Researcher: The target is a ribosomal protein from the Patescibacteria group, possibly just one domain of it: MKPKAKKAVKKKVTPKTKVRSKKYQEARKKVDRKRLYSLPEAIKLAQETSISKFNGSIEVHLVVKETGLKGGIKFPHPTGKQTKIAIANEALLKKIEQGKIDFDLLLATPAMMPKLTKYAKILGPKGLMPNPKAGTITDKPEETAKKMAGKTQFKTEVKAPLIHLVIGQVNSKPQELEANFKILIETVGINKINKAIITSTMGPGIKVDLTSI

The starting binder is a nanobody of 126 residues: QVQLVESGGGLVQAGGSLRLSCAASGNLASFEAMGWYRQTPGSQRELVATIRLLDSNYAGNTNYVDSVKGRFTISGDNAKNTVYLQMSSLKPEDTAVYYCNLLSRPDEDGDLDEYWGQGTQVTVSS

The two are predicted to dock like this:
């Protein structure tokens, strides 16, 4: 009898993981954790299991076959989140030094890169260091920013084959969420995806049947 | 094992401000979301604000219950593994025990774990 790596000490903290809000517990009862739901069912259920009256986000979590996947996606419908692109300059470096990081993507010229190296301990773990492979080191950062505007960036976690992305809001039209979901799956590549989970913010996860898409 | 410690509560006059802190024992970037709940005696815990703790390329997405919009601000500091709730223009009806809640990222089976702090009292006098 050998424990799996992911089953480590985390499951032995059962007393703390059993303290759940009554609203979450009621929402979770509506979801069969072992069932795969069709896309329309999963979206409807995610919207119904929102645990608050405020308009939360609808998120997708993909278990993929490998780490290192990344890319940009242009959703056909607004998700309620706007990608914030920053261009490195002296003023921004001062904000980064103060711990004020309010951007999703950082562009830099090759000339700026030596100055950014001083902040690698801050930017590196966040995946914000510009690099040539991602196209974020550029002689024309303003033009590059325009090309990247309107796209949502996705990438796997550093140490796990997991992608997390917002595709809309709880009050979005279900058809818009479906369209955004399908484009996400197409962009990542269905052959690279093992499992897809849809949830509202703070709501239960809902497993999607990818064979019916 | 994840532990959450709230602090920053106390007694304040109506119209005043408080900043609540929730320090996590783990790296915030490895979690799905954090939220602040509040509870008055005889009531269920009410979700007040959430912040999404997605990967580093996805800046936090925040949401608020209507009764606190414009008055409360949730924020995170990954360097300190801490989430904050800045409360301004406090009203007596904001009096409650405030709990920090942390939601793990989904595992390979799509399951999410939920963690709670012990709570911190906020009392707003008229």
């Amino acid at each position: 009898m050998k424990p799996k790596a992911k089953k480590a000490v985390k499951k032995k903290v059962t007393p703390k993981t059993k303290v759940r809000s009554k609203k979450y517990q009621e929402a979770r009862k509506k979801v069969d954790r072992k069932r795969l739901y069709s896309l329309p069912e999963a979206i409807k259920l995610a919207q119904e299991t929102s645990i608050s009256k405020f308009n939360g986000s609808i998120e997708v979590h993909l278990v993929v076959k490998e780490t290192g996947l990344k890319g940009g996606i242009k959703f056909p419908h607004p998700t309620g989140k706007q990608t914030k692109i920053a261009i490195a300059n002296e003023a921004l470096l001062k904000k980064i030094e103060q711990g004020k990081i309010d951007f999703d993507l950082l562009l830099a010229t090759p000339a700026m890169m030596p100055k950014l190296t001083k902040y690698a301990k801050i930017l590196g773990p966040k995946g914000l260091m510009p690099n040539p492979k991602a196209g974020t080191i550029t002689d024309k950062p303003e033009e590059t920013a325009k090309k990247m505007a309107g796209k949502t960036q996705f990438k796997t976690e550093v140490k796990a084959p997991l992608i997390h992305l917002v595709i809309g809001q709880v009050n979005s039209k279900p058809q818009e969420l479906e369209a955004n979901f399908k484009i996400l799956i197409e962009t990542v590549g269905i052959n690279k995806i093992n499992k897809a989970i849809i949830t509202s913010t703070m709501g239960p996860g809902i497993k999607v049947d990818l064979t019916s898409i | 094992q994840v532990q959450l410690v709230e602090s920053g509560g106390g007694l304040v006059q109506a119209g005043g401000s408080l900043r609540l802190s929730c320090a996590a024992s783990g790296n915030l970037a490895s979690f799905e979301a954090m939220g602040w709940y509040r509870q008055t005696p005889g009531s269920q815990r009410e979700l007040v604000a959430t912040i999404r703790l997605l990967d580093s390329n996805y800046a936090g997405n925040t949401n608020y219950v209507d009764s606190v919009k414009g008055r409360f601000t949730i924020s995170g500091d990954n360097a300190k593994n801490t989430v904050y709730l800045q409360m301004s223009s406090l009203k007596p009806e904001d009096t409650a025990v405030y709990y920090c809640n942390l939601l793990s990222r989904p595992d390979e089976d799509g399951d999410l774990d939920e963690y709670w702090g012990q709570g911190t009292q906020v009392t707003v006098s008229s």

Both are numbered sequentially along the chain, without an antibody numbering scheme. How does the binder sit?

Modeller: It has no reliably predicted position on the target. Every structure we discuss, and every rise, fall or tie in binding, is computed rather than measured. Each variant is compared with the parent sequence, meaning the best design up to that point.

Researcher: Would Ser56Thr, in the binder's CDR2, leave binding unaffected?

Modeller: Yes, predicted binding is essentially unaffected. Threonine keeps the hydroxyl and adds a methyl group, but neither version settles into a dependable pose, so there are no contacts to compare. Ser56 stays.

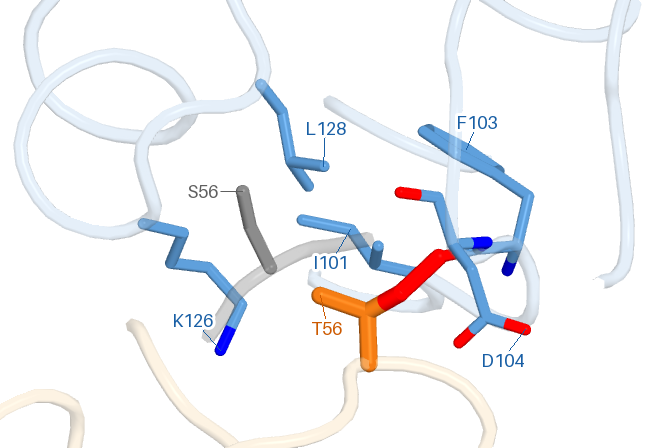
Ser56Thr near target Ile101, Phe103, Asp104, Lys126 and Leu128, with the old binder laid onto the new pose, the old side chain gray, the new one orange and target residues blue. Dashes in these pictures mark polar contacts in a single prediction; the description keeps to bonds found in a majority of the models.

Researcher: Is Leu112Ser, in CDR3, a favourable change?

Modeller: Yes, it is predicted to be highly favourable. With leucine the binder has no settled pose; with serine it has one, although Ser112 itself only grazes target Arg20. That contact hardly explains so large a gain. Perhaps a small polar residue lets the loop adopt a shape that fits. Ser112 enters the parent sequence.

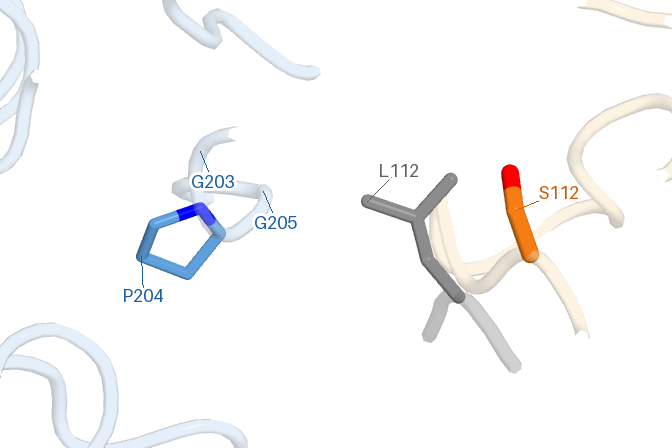
Leu112Ser, with target Gly203, Pro204 and Gly205.

Researcher: Is Asp55Arg, in CDR2, an upgrade or a downgrade?

Modeller: A predicted downgrade. Asp55 brushes target Asp104, whereas arginine brushes target Glu157 and the pose moves. The backbone of binder Ala59 gains a hydrogen bond to target Lys81, and binder Pro106 comes to rest on target His61 and Ile197. Reversing the charge near acidic residues looks sensible, but arginine forms no salt bridge, and the contacts leave the loss unexplained. Asp55 is retained.

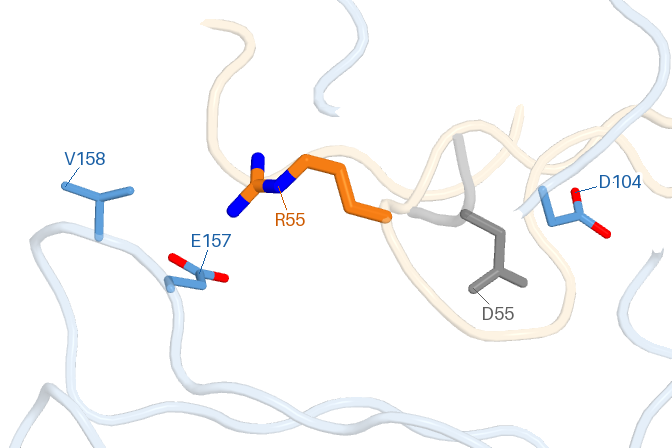
Asp55Arg, with target Asp104, Glu157 and Val158.

Researcher: How does binding shift, if at all, with Met34Ala in CDR1?

Modeller: It doesn't shift appreciably in the prediction. Neither side chain makes a lasting contact with the target, and this position usually points into a nanobody's core. Elsewhere, binder Asn57 gains packing and a hydrogen bond with target Asp104, and binder Pro106 meets target His61, with no net benefit. Met34 stays.

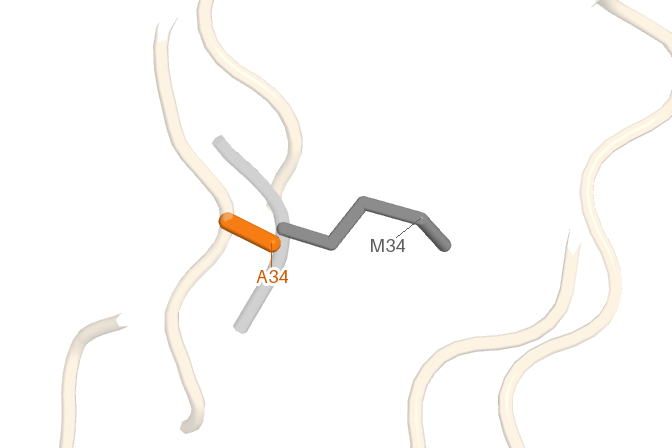
Met34Ala, with no target residue close enough to be drawn.

Researcher: Does Thr50Pro, in CDR2, weaken binding?

Modeller: Yes, the prediction is much weaker. Thr50 only lightly touches target Phe54, yet with proline the binder no longer finds a reliable pose. Proline lacks a backbone amide hydrogen and restricts the chain's geometry, so it may distort the strand supporting CDR2. The parent sequence keeps threonine.

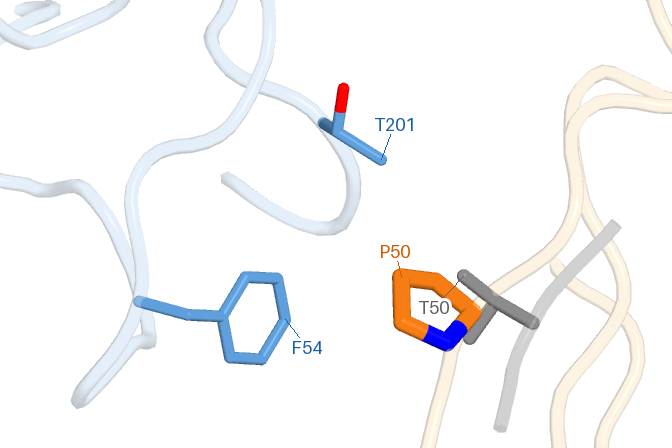
Thr50Pro, with target Phe54 and Thr201.

Researcher: Is it true that Glu32Arg, in CDR1, would leave binding unaffected?

Modeller: No, binding is predicted to rise. Glu32 lies close to target Glu59, negative against negative. Arginine removes that pairing and hydrogen-bonds to the target backbone at Ser200, Thr201 and Gly203; its guanidinium group is well suited to backbone carbonyls. The pose also moves, with binder Asn63 bonding to the backbone of target Asn55 and binder Pro106 packing against target His61 and Ile197. Relieved repulsion and new bonds probably both help. Arg32 is carried forward.

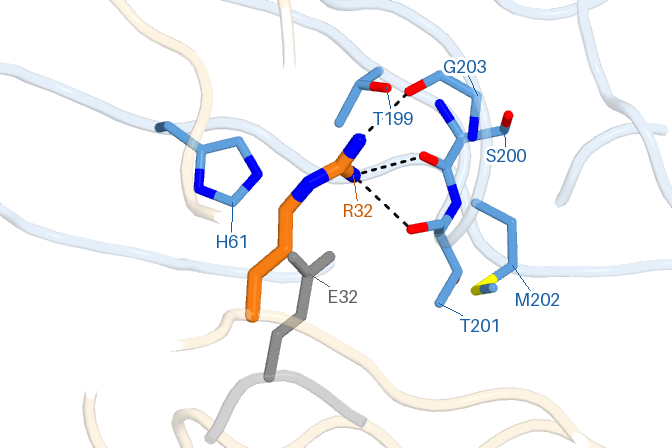
Glu32Arg, with target His61, Thr199, Ser200, Thr201, Met202 and Gly203.

Researcher: Would you call Pro106Phe, in CDR3, favourable?

Modeller: Yes, the prediction is favourable. Proline packs against target His61 and Ile197, on the target's strands. Phenylalanine keeps both and extends to Thr199 and Gly205. The broad ring probably covers this patch more fully, enough to outweigh the loss of the hydrogen bonds from binder Arg32 to target Ser200 and from binder Asn63 to target Asn55. Phe106 joins the parent sequence.

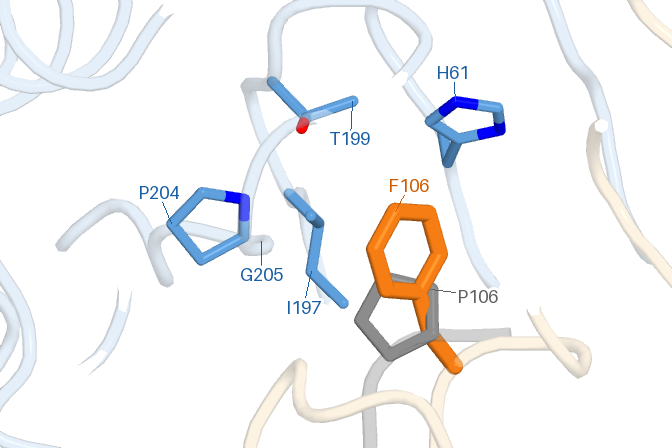
Pro106Phe, with target His61, Ile197, Thr199, Pro204 and Gly205.

Researcher: For binding, is Glu114Leu in CDR3 an upgrade or a downgrade?

Modeller: Neither; it is a sideways move in the model. Both residues lie against Tyr24 on a target helix, suggesting that this contact needs no charge. Around target Lys81, binder Asp55 loses a salt bridge and binder Asn61 a hydrogen bond. Meanwhile, binder Arg52 is no longer near that like charge, and the backbone of binder Thr62 bonds to the lysine. These changes may offset each other. Glu114 stays.

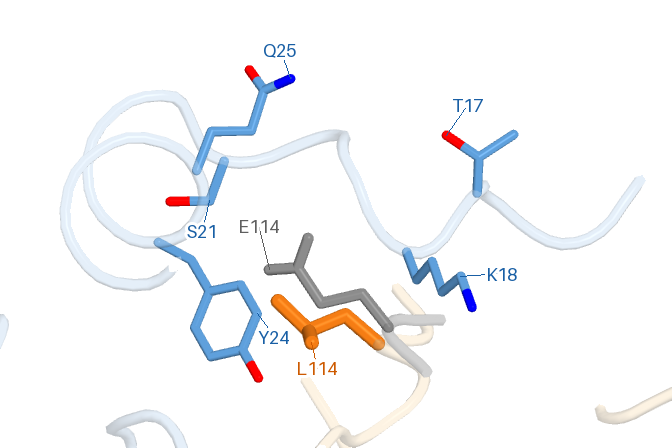
Glu114Leu, with target Thr17, Lys18, Ser21, Tyr24 and Gln25.

Researcher: Which way, if any, does binding move with Leu103Gly in CDR3?

Modeller: Predicted binding shifts downward. Leu103 packs against target Tyr24 and Met202, an aromatic and a hydrophobic side chain that suit leucine well. Glycine holds neither and may also loosen the loop. New packing of binder Phe106 on target Pro204, and binder Trp116 on target Val19, apparently cannot compensate. Leu103 is kept.

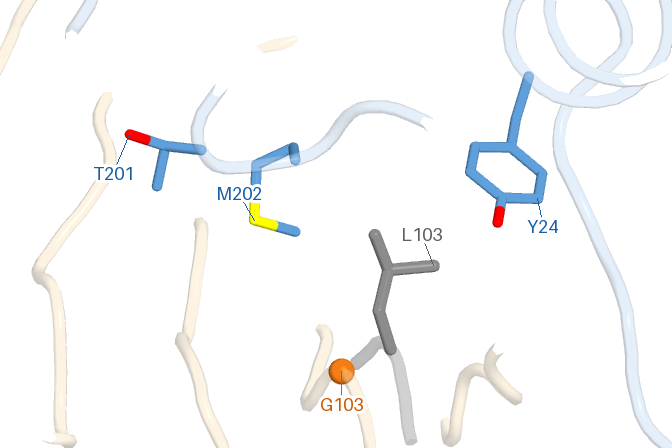
Leu103Gly, with target Tyr24, Thr201 and Met202.

Researcher: On the current parent sequence, does Ser56Thr weaken binding?

Modeller: No, computed binding looks unaffected. This time there is a pose to inspect, and serine and threonine both rest against target Lys126. The extra methyl finds no new partner, so Ser56 remains.

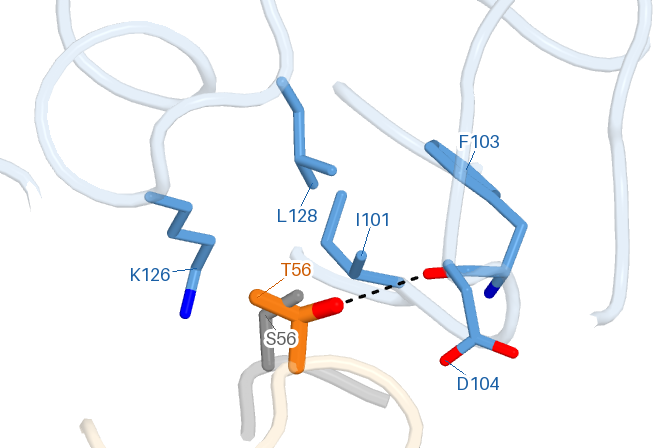
Ser56Thr, with target Ile101, Phe103, Asp104, Lys126 and Leu128.

Researcher: Would Glu108Asp, in CDR3, leave binding as it is?

Modeller: Yes, it is expected to be essentially the same. Glutamate skims target Lys195 and Lys207, while the shorter aspartate forms a salt bridge with Lys195. Surface salt bridges often bring little because both charges give up contact with water, which may apply here. Glu108 stays.

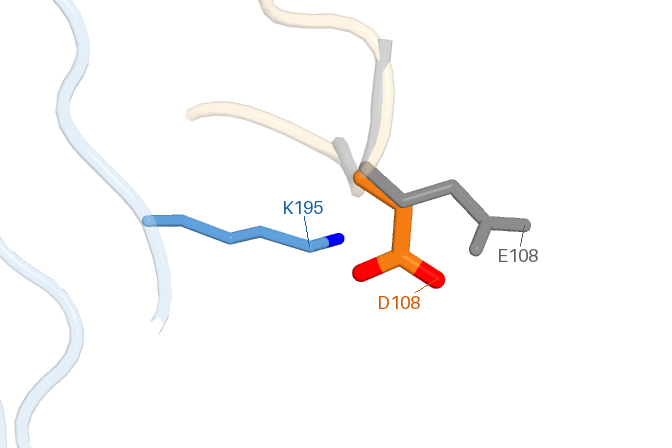
Glu108Asp, with target Lys195.

Researcher: Is Asn57Lys, in CDR2, favourable for binding?

Modeller: It is predicted to be neutral. Asn57 packs along target Asp102, Phe103 and Asp104, hydrogen-bonding to Asp104 and the backbone of Asp102. Lysine merely grazes target Asp104 and Gly127. Binder Tyr58 gains packing on target Leu105, and the contacts at target Lys81 rearrange as they do with Glu114Leu. The asparagine's bonds thus seem replaceable, but the parent sequence is unchanged.

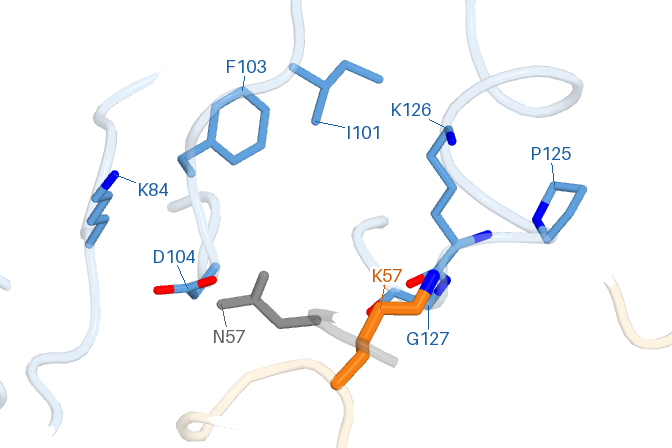
Asn57Lys, with target Lys84, Ile101, Phe103, Asp104, Pro125, Lys126 and Gly127.

Researcher: Is Asp111Glu, in CDR3, a step up or down?

Modeller: Neither, by prediction. Aspartate forms a salt bridge with target Arg28 and packs against target Arg33. The longer glutamate keeps these and adds a salt bridge to Arg33. Either acid appears to satisfy this basic patch, and Asp111 is retained.

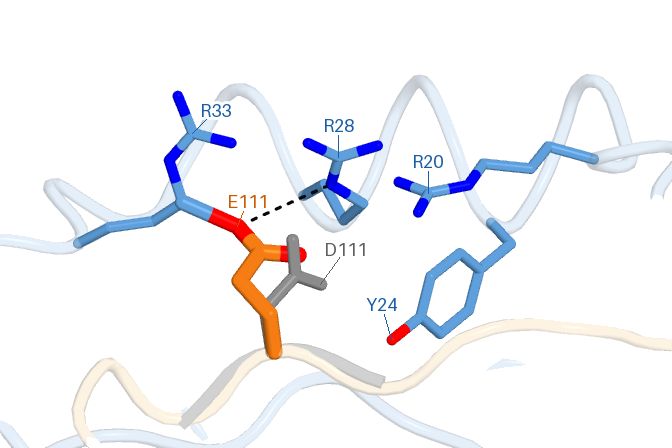
Asp111Glu, with target Arg20, Tyr24, Arg28 and Arg33.

Researcher: Does binding shift with Asn101Ser in CDR3?

Modeller: The model shows no real shift. Both small polar residues make only glancing contact with target Met202, so shortening the side chain probably gives up little. Asn101 stays.

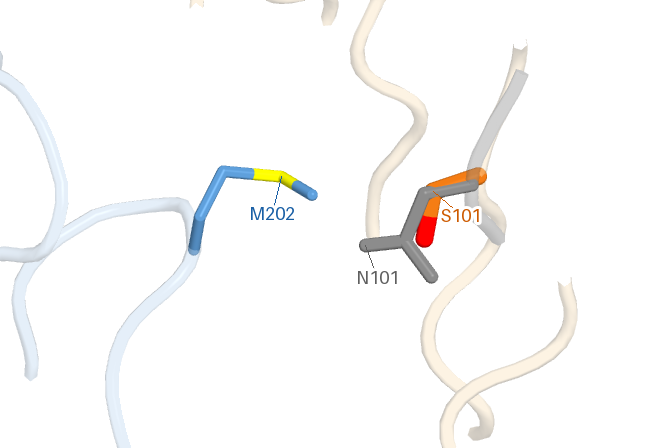
Asn101Ser, with target Met202.

Researcher: Does Asn57Trp, in CDR2, weaken binding?

Modeller: No, predicted binding looks unaffected. Tryptophan gives up the asparagine's contacts with target Asp102, Phe103 and Asp104, and lies against target Lys155 instead. Target Lys81 again parts from binder Arg52, Asp55 and Asn61, now bonding to binder Asn63 and the backbone of Thr62. As with lysine, this region seems to allow alternative arrangements. Asn57 remains.

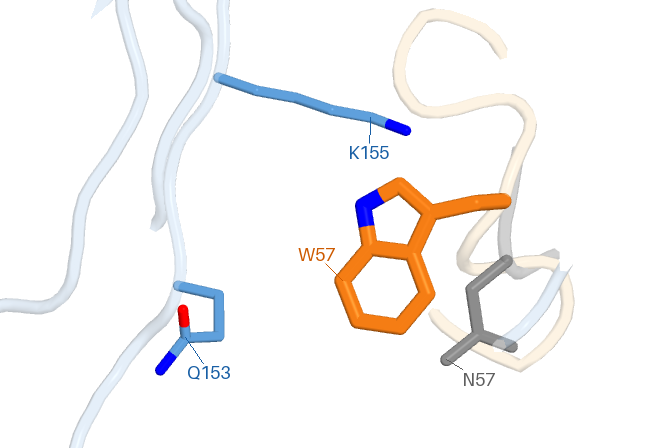
Asn57Trp near target Gln153 and Lys155, with the old binder laid onto the new pose.

Researcher: Which design is best overall?

Modeller: The one combining Leu112Ser, Glu32Arg and Pro106Phe, which has a confidently modelled interface and far better predicted binding than the start: QVQLVESGGGLVQAGGSLRLSCAASGNLASFRAMGWYRQTPGSQRELVATIRLLDSNYAGNTNYVDSVKGRFTISGDNAKNTVYLQMSSLKPEDTAVYYCNLLSRFDEDGDSDEYWGQGTQVTVSS

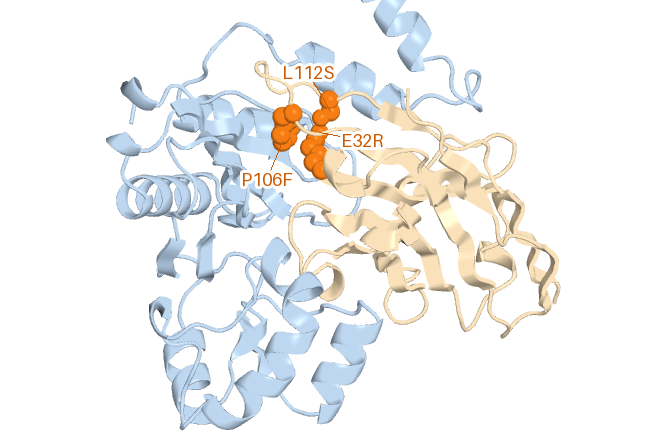
The whole final complex, with the target pale blue, the binder pale orange and side chains that differ from the start as orange spheres.

Researcher: What does this target want from a binder?

Modeller: The predictions favour a binder gathered around the target stretch from Ile197 to Gly205. They favour arginine at binder position 32, bonding to the backbone of target Thr201 and Gly203; an aromatic ring at 106, covering target His61, Ile197, Thr199 and Gly205; and a hydrophobic side chain at 103, against target Tyr24 and Met202. Serine is much preferred to leucine at 112, though the reason is uncertain.

Around that centre, binder Leu47, Asn63 and Val65 pack on target Phe54. Binder Glu46, Asp109 and Asp111 pair with target Lys53, Lys207 and Arg28 respectively, and binder Arg52 and Arg105 with target Glu59 and Glu157. These are modelled contacts whose individual importance is untested. Binder positions 34, 56, 57, 101, 108, 111 and 114 tolerate the substitutions tried, and an extra salt bridge alone brings no predicted gain. In the binder, the predictions favour avoiding proline at 50, arginine at 55, glycine at 103, and an acid at 32 facing target Glu59.